# Nanobody designs against a ubiquitin-like domain

The target is the ubiquitin-like domain of Ubiquitin-like protein 4A-B from Oncorhynchus mykiss.

Target sequence: MILTIKPLKGKECNVQVTEDEKVSMVKELVSERLNIPANQQRLLYKGKALADEYRLSDYSIGPEAKLNLVVRPAGE

Starting nanobody, numbered sequentially from its first residue: QVQLQESGGGLVQAGGSLRLSCAASGNISSLELIGWYRQAPGKEREFVAGIVYGEPSYADSVKGRFTISRDNAKNTVYLQMNSLKPEDTAVYYCAALRRYSNDVYWGQGTQVTVSS

Predicted structure:
Amino acid sequence: MILTIKPLKGKECNVQVTEDEKVSMVKELVSERLNIPANQQRLLYKGKALADEYRLSDYSIGPEAKLNLVVRPAGE
Amino acid sequence: QVQLQESGGGLVQAGGSLRLSCAASGNISSLELIGWYRQAPGKEREFVAGIVYGEPSYADSVKGRFTISRDNAKNTVYLQMNSLKPEDTAVYYCAALRRYSNDVYWGQGTQVTVSS
């Protein structure tokens, strides 16, 4: 499935994943696409902050979902 | 541990303006984000505007029309909504995210209705 990742500032990107993929892997894919270190990423879906160890299916994230990305400054 | 209370919603004609307020209380010294989401009927809740690490950020659909501001003395965030369109009709929620937490704090929402 394709997810749209929408930073609150800057360009969005798409990532291709399966529903059983971990949030941590999504952050790695976003890191490759947007050059943002995974440890500075906060992914939000329907107002929930996503925890790295959980899977997309744990949050009911399905095809064409749009996730917001909050980027934490370095050293935060 | 964060309480959020919205006010300022209502009915307005297209082209009009409204100002939303969100009063924050509780453990608010470490907020990573405080701002606004909205949910229109039959749609997903979407980001509108927020102050993220002290800097304003806007969804593309509202950029240039909406302005977010913060009064630190009152712990209040304002959303000035100008040039309102019928597609801005939604329940507007104040939201806050604390650093080092996956908990998102929400207000109860305030209805904004823009008639054509």

Structures and binding effects in this document are all computed predictions, not measurements.

1. Problem: Up, down, or flat: how does swapping Tyr53 to Phe, in the nanobody's CDR2, affect predicted binding?
Solution: Down, by the prediction. In the starting design, Tyr53 hydrogen-bonds to the target's Arg72 and packs against Arg72, Pro73 and Glu76. Phe53 has no reliably modelled position. Phe keeps the ring but lacks the hydroxyl, so the lost polar group probably matters. The starting design remains the working design.

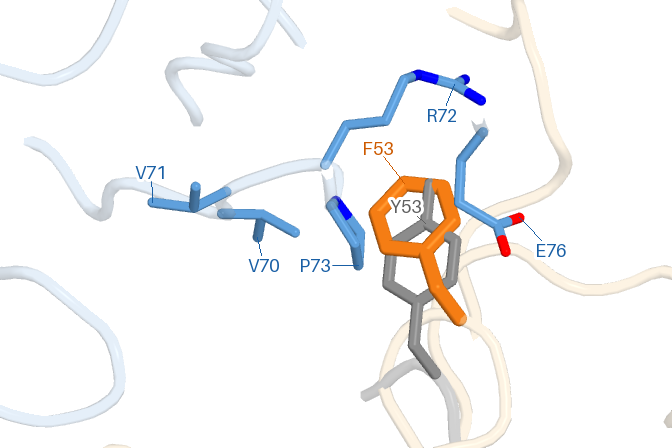
Close-up of Tyr53 to Phe, with the old side chain in gray, the new one in orange and the target's Val70, Val71, Arg72, Pro73 and Glu76 in blue. Here and below, any dashes link polar atoms that lie close in one sampled model; some don't hold up in repeat predictions, and the text doesn't count them.

2. Problem: Does Ser57 to Tyr, also in CDR2, confer improved recognition of the target?
Solution: No; predicted recognition is about the same. The Ser57 side chain hydrogen-bonds to the backbone of the target's Leu8 and rests against that residue. Tyr57 loses this hydrogen bond but packs on both Leu8 and Lys9. The larger contact surface may offset the lost bond. The swap is not carried forward.

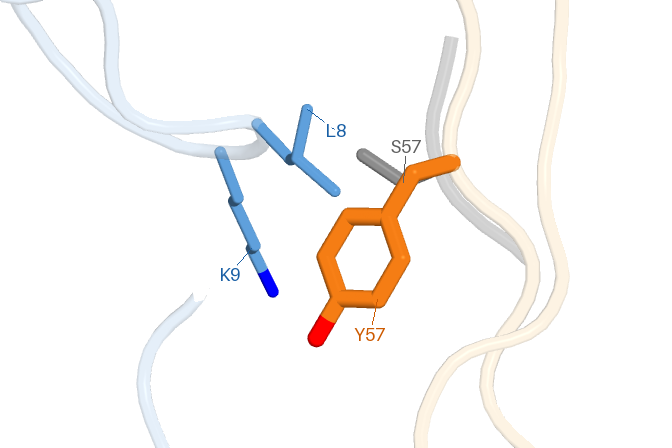
Close-up of Ser57 to Tyr, with the target's Leu8 and Lys9.

3. Problem: Two neighbours in CDR3 change together, Asp103 to Ser and Val104 to Leu. Does this variant retain less affinity for the target than the working design?
Solution: No, it is predicted to hold far more, and it becomes the working design. Asp103 has no steady contact with the target, while Ser103 lies loosely near Gly47, Lys48 and Ala49. Val104 packs on Gly47 and Lys48; Leu104 packs on Gly47 and adds a backbone-to-backbone hydrogen bond with it. Elsewhere, the nanobody's Tyr37 gains a hydrogen bond to Asn68, and its Leu97 now packs on Leu44. Leucine's larger nonpolar side chain may help, but the two swaps are not separated here, so they share the credit.

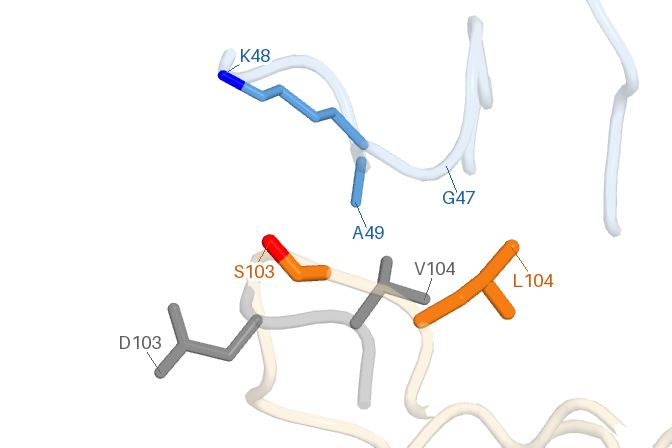
Close-up of Asp103 to Ser and Val104 to Leu, with the target's Gly47, Lys48 and Ala49.

4. Problem: Rate Tyr58 to Trp, in CDR2, as positive, negative, or null for predicted affinity.
Solution: Negative, most likely. Tyr58 sits at the edge of the interface, making only slight contact with the target's Leu8, and Trp58 does no more. The contacts therefore don't explain the predicted loss. The working design is unchanged.

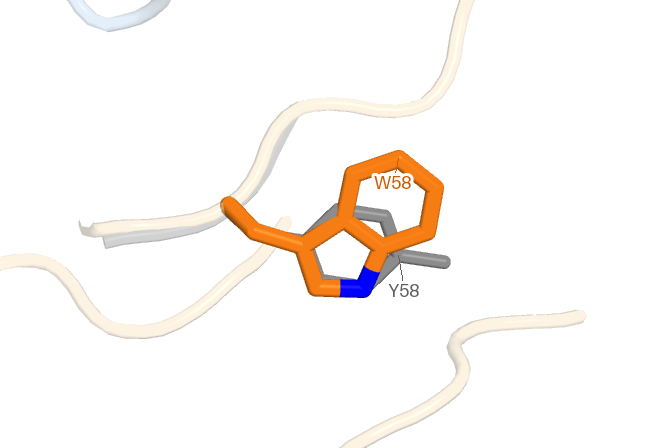
Close-up of Tyr58 to Trp, with no target residue near enough to be drawn.

5. Problem: Should the pair Ser57 to Thr, in CDR2, and Leu104 to Gly, in CDR3, go into the affinity-maturation round?
Solution: No; the pair seems to undermine binding, with a large predicted drop. Ser57 now only grazes Leu8 and Lys9, and Thr57 does the same. At 104, the packing on Gly47 and the backbone hydrogen bond both disappear, leaving a faint touch. The nanobody's Glu32 also loses its packing on Val70, and Tyr37 its hydrogen bond to Asn68. Glycine has no side chain to pack with, which plausibly contributes, though the pair was not split. Ser57 and Leu104 stay.

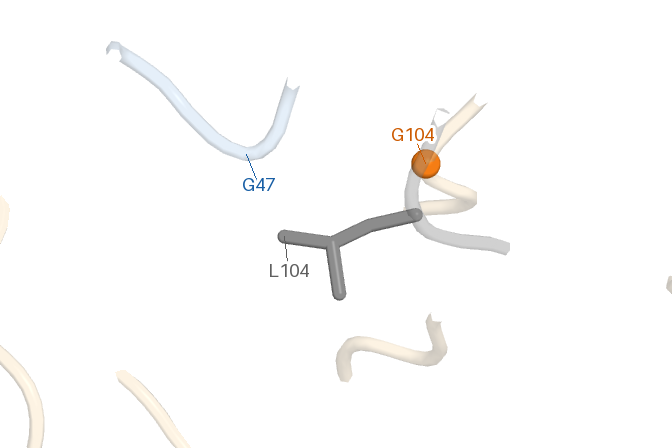
Close-up of Leu104 to Gly, with the target's Gly47.

6. Problem: Determine whether predicted binding rises after Val52 to Tyr, in CDR2, together with Asn102 to Leu, in CDR3.
Solution: No, it falls far. Val52 lightly touches the target's Leu8 and Val70, and Asn102 shares a backbone-to-backbone hydrogen bond with Ala49. Neither replacement is placed with confidence. Tyrosine is much bulkier than valine and may fit poorly, but nothing here shows which swap does the harm. Both are dropped.

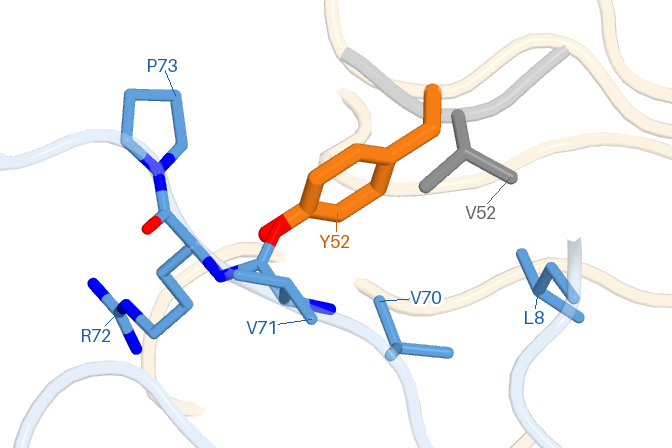
Close-up of Val52 to Tyr, with the target's Leu8, Val70, Val71, Arg72 and Pro73.

7. Problem: Tyr53 to Phe returns, now on the improved working design. Is predicted binding up, down, or flat?
Solution: Down, and this time by a large margin. Tyr53 still packs on Arg72, Pro73 and Glu76, although its hydrogen bond to Arg72 is no longer among the modelled contacts. Phe53 again lacks a dependable position. Only the hydroxyl separates the two side chains, so it probably matters, even if this model doesn't show how. Tyr53 stays.

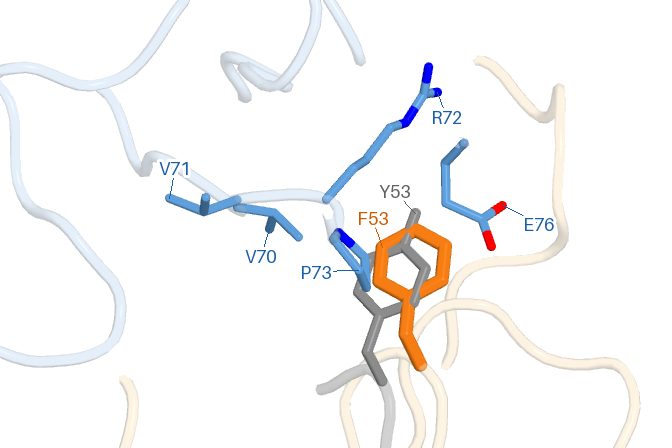
Close-up of Tyr53 to Phe in the later design, with the target's Val70, Val71, Arg72, Pro73 and Glu76.

8. Problem: Does Arg99 to Ser, in CDR3, confer improved recognition of the target?
Solution: No, predicted recognition worsens greatly. Arg99 forms a salt bridge with the target's Glu76; Ser99 merely brushes Arg42. Tyr53 gains packing on Val71, but Glu32 loses Val70, Tyr37 loses its bond to Asn68 and Leu97 loses Leu44. Serine carries no charge to pair with Glu76, a likely part of the cost. The working design keeps Arg99.

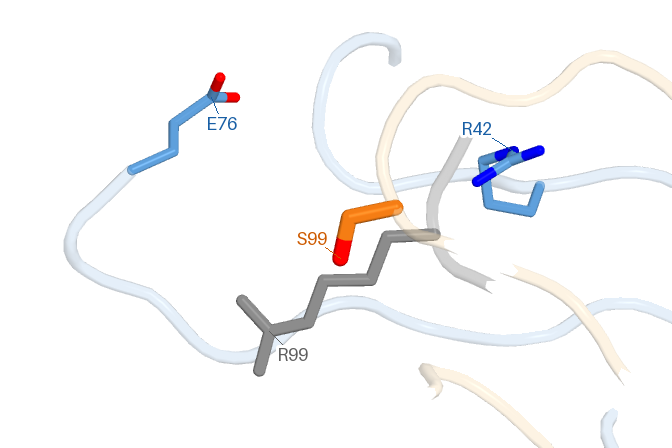
Close-up of Arg99 to Ser, with the target's Arg42 and Glu76.

9. Problem: Leu33 to Tyr, in CDR1, is paired with Arg99 to Asp. Does this variant retain less affinity than the working design?
Solution: Yes, it is predicted to retain far less. Leu33 packs on the target's Leu8, and Arg99 holds its salt bridge with Glu76. Neither new side chain has a trustworthy position. Aspartate would bring a negative charge where the partner is also negative, which probably hurts; the share due to Leu33 is unknown. Neither swap is kept.

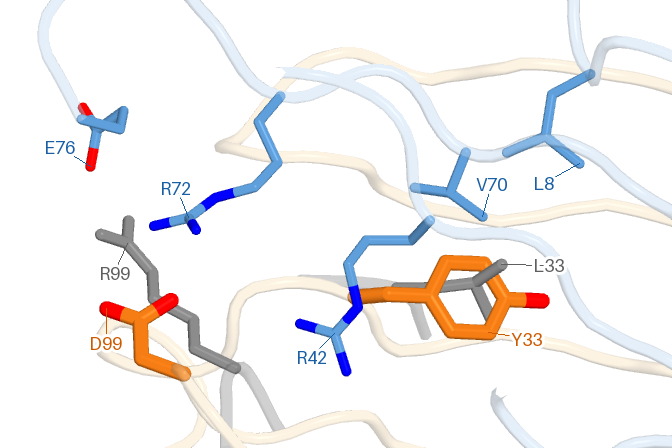
Close-up of Leu33 to Tyr and Arg99 to Asp, with the target's Leu8, Arg42, Val70, Arg72 and Glu76.

10. Problem: Rate Asn102 to Arg, in CDR3, as positive, negative, or null for predicted affinity.
Solution: Positive, most likely, and by a large margin. Asn102 meets the target through a backbone-to-backbone hydrogen bond with Ala49. Arg102 keeps that bond, packs on Ala51 and forms a salt bridge with Glu53. The new pairing of opposite charges is a likely source of the gain. This variant becomes the working design.

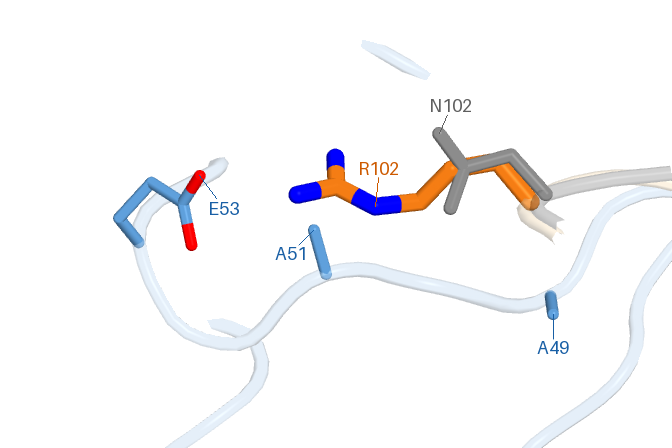
Close-up of Asn102 to Arg, with the target's Ala49, Ala51 and Glu53.

11. Problem: Should Arg102 to Leu go into the affinity-maturation round?
Solution: No; it seems to undermine binding, with a large predicted loss. Leu102 retains the backbone hydrogen bond with Ala49 but gives up the packing on Ala51 and the salt bridge with Glu53. Tyr53 regains a hydrogen bond to Arg72, evidently without making up the difference. Leucine is nonpolar and cannot pair with Glu53, which fits the result. Arg102 stays.

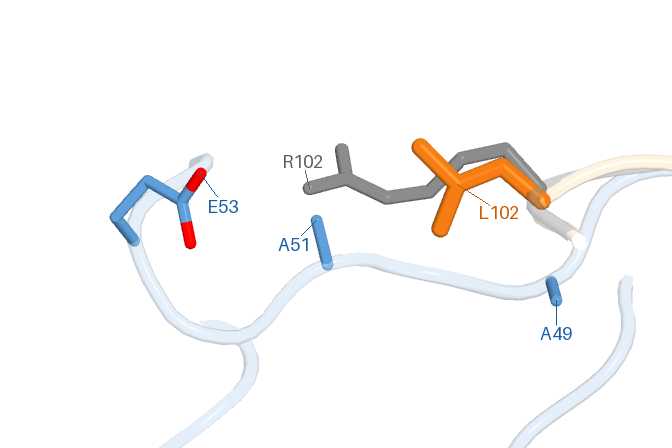
Close-up of Arg102 to Leu, with the target's Ala49, Ala51 and Glu53.

12. Problem: Determine whether predicted binding rises after Ser101 to Arg, in CDR3.
Solution: No, it falls. The backbone of residue 101 hydrogen-bonds to the target's Arg42 before and after the swap, but Leu97 loses its packing on Arg42. A second positive charge close to Arg42 may be unwelcome. The working design keeps Ser101.

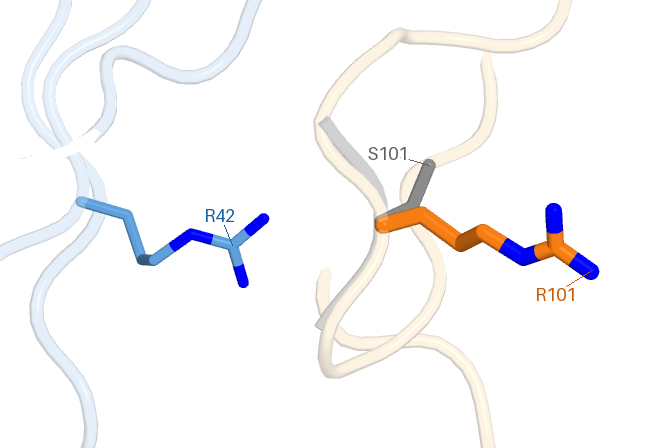
Close-up of Ser101 to Arg, with the target's Arg42.

13. Problem: Up, down, or flat: how does Glu32 to Ile, in CDR1, affect predicted binding?
Solution: Up, by a plain margin, and the swap is carried forward. Glu32 has a salt bridge with the target's Arg42, whereas Ile32 only lightly touches Arg42 and Val70. Elsewhere, Tyr53 adds packing on Val71 and the backbone of Arg99 gains a hydrogen bond to Arg42, while Leu33 loses its packing on Leu8. The gains elsewhere may outweigh the lost salt bridge, but the contacts give no clear-cut reason.

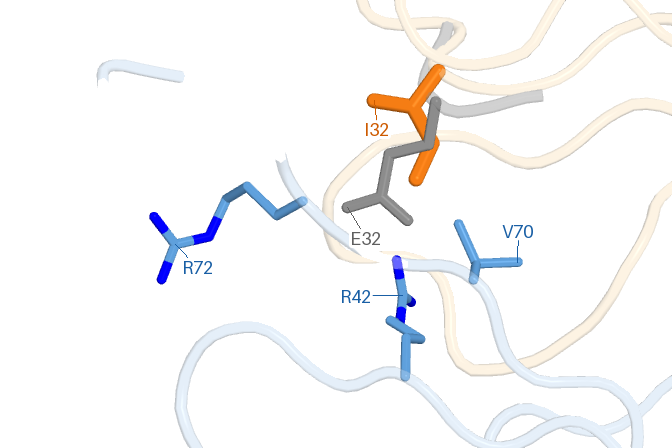
Close-up of Glu32 to Ile, with the target's Arg42, Val70 and Arg72.

14. Problem: Does the CDR2 pair Tyr53 to Leu and Ser57 to Leu confer improved recognition of the target?
Solution: No, predicted recognition worsens greatly. Tyr53 packs on Val71, Arg72, Pro73 and Glu76, and Ser57 on Leu8; neither leucine can be placed with confidence. Leucine lacks tyrosine's aromatic ring and hydroxyl, a plausible part of the loss, though the pair leaves the blame undivided. Both original residues stay.

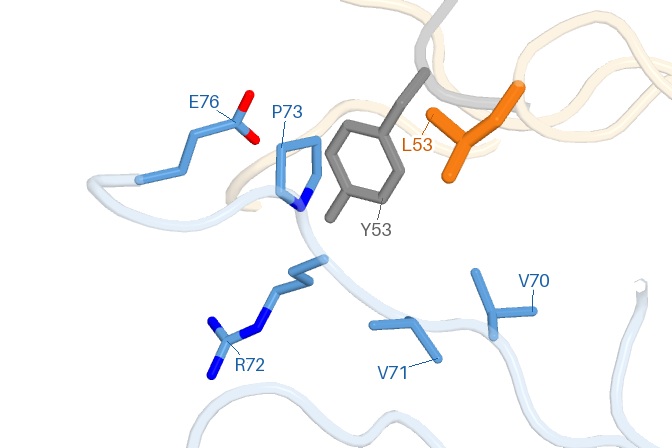
Close-up of Tyr53 to Leu, with the target's Val70, Val71, Arg72, Pro73 and Glu76.

15. Problem: Arg102 goes back to Asn. Does this variant retain less affinity than the working design?
Solution: Yes, far less by the prediction. The modelled contact is the same on both sides of the swap: a backbone-to-backbone hydrogen bond with the target's Ala49. The salt bridge with Glu53 is no longer among the working design's firm contacts, so the contacts don't explain the drop. Losing a positive charge near Glu53 may still matter. Arg102 remains.

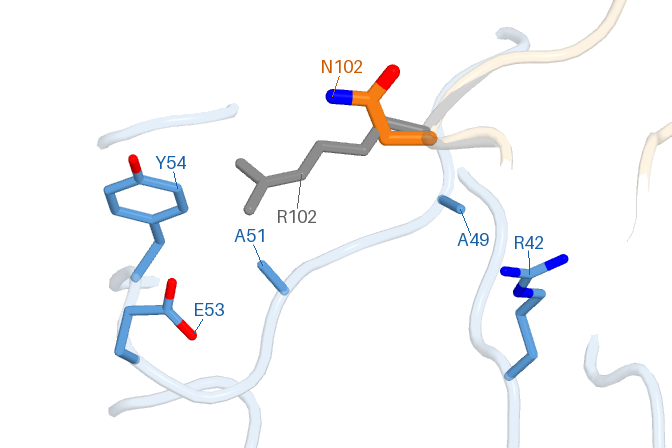
Close-up of Arg102 to Asn, with the target's Arg42, Ala49, Ala51, Glu53 and Tyr54.

16. Problem: Rate the pair Leu33 to Val, in CDR1, and Tyr53 to Glu, in CDR2, as positive, negative, or null for predicted affinity.
Solution: Negative, most likely, and strongly so. Leu33 lightly touches the target's Leu8 and Val70, while Tyr53 packs on Val71, Arg72, Pro73 and Glu76. Neither replacement has a confident position. Glutamate would put a negative charge near the target's Glu76, a probable handicap, but the pair cannot be divided. The working design stands.

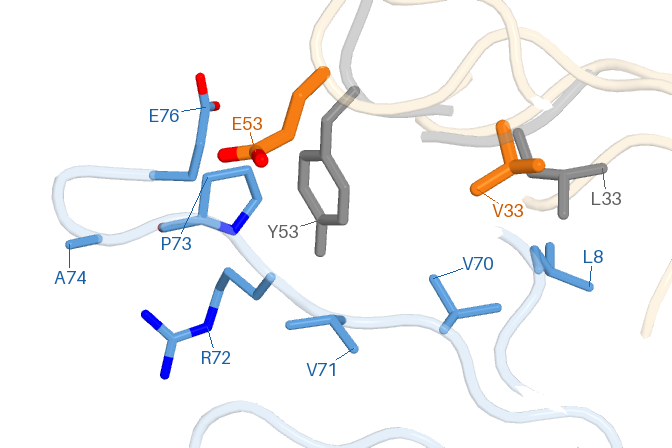
Leu33 to Val and Tyr53 to Glu laid onto the earlier design's pose, with the target's Leu8, Val70, Val71, Arg72, Pro73, Ala74 and Glu76.

The overall best is the design reached with Glu32 to Ile, which also carries Asp103 to Ser, Val104 to Leu and Asn102 to Arg. It is predicted to bind far better than the start.

Final nanobody: QVQLQESGGGLVQAGGSLRLSCAASGNISSLILIGWYRQAPGKEREFVAGIVYGEPSYADSVKGRFTISRDNAKNTVYLQMNSLKPEDTAVYYCAALRRYSRSLYWGQGTQVTVSS

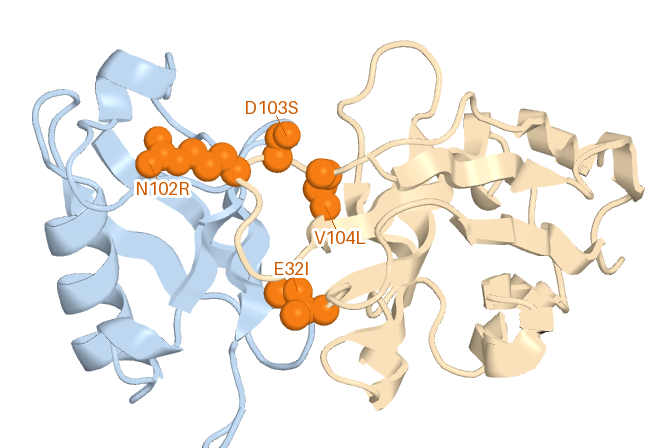
The whole final complex, with the target in pale blue, the nanobody in pale orange and the side chains that differ from the start as orange spheres.

What does this target want from a binder? The predictions favor tyrosine at 53, against Val71, Arg72, Pro73 and Glu76; phenylalanine loses twice, and leucine and glutamate fail in pairs. They favor a positive arginine at 99, facing Glu76, and another at 102, near Glu53, where asparagine and leucine both fare worse. At 104 they favor leucine against Gly47, though its evidence comes only from paired swaps. Position 101 is better left as serine than made arginine, close to the target's Arg42. Position 32 favors isoleucine over glutamate, for reasons only partly visible. Position 57 tolerates serine or tyrosine, while Tyr58 is better not made tryptophan. Leu33 and Val52 changed only in losing pairs, so their own needs remain open. Above all, avoid removing the positive charges at 99 and 102, or placing negative ones beside Glu76.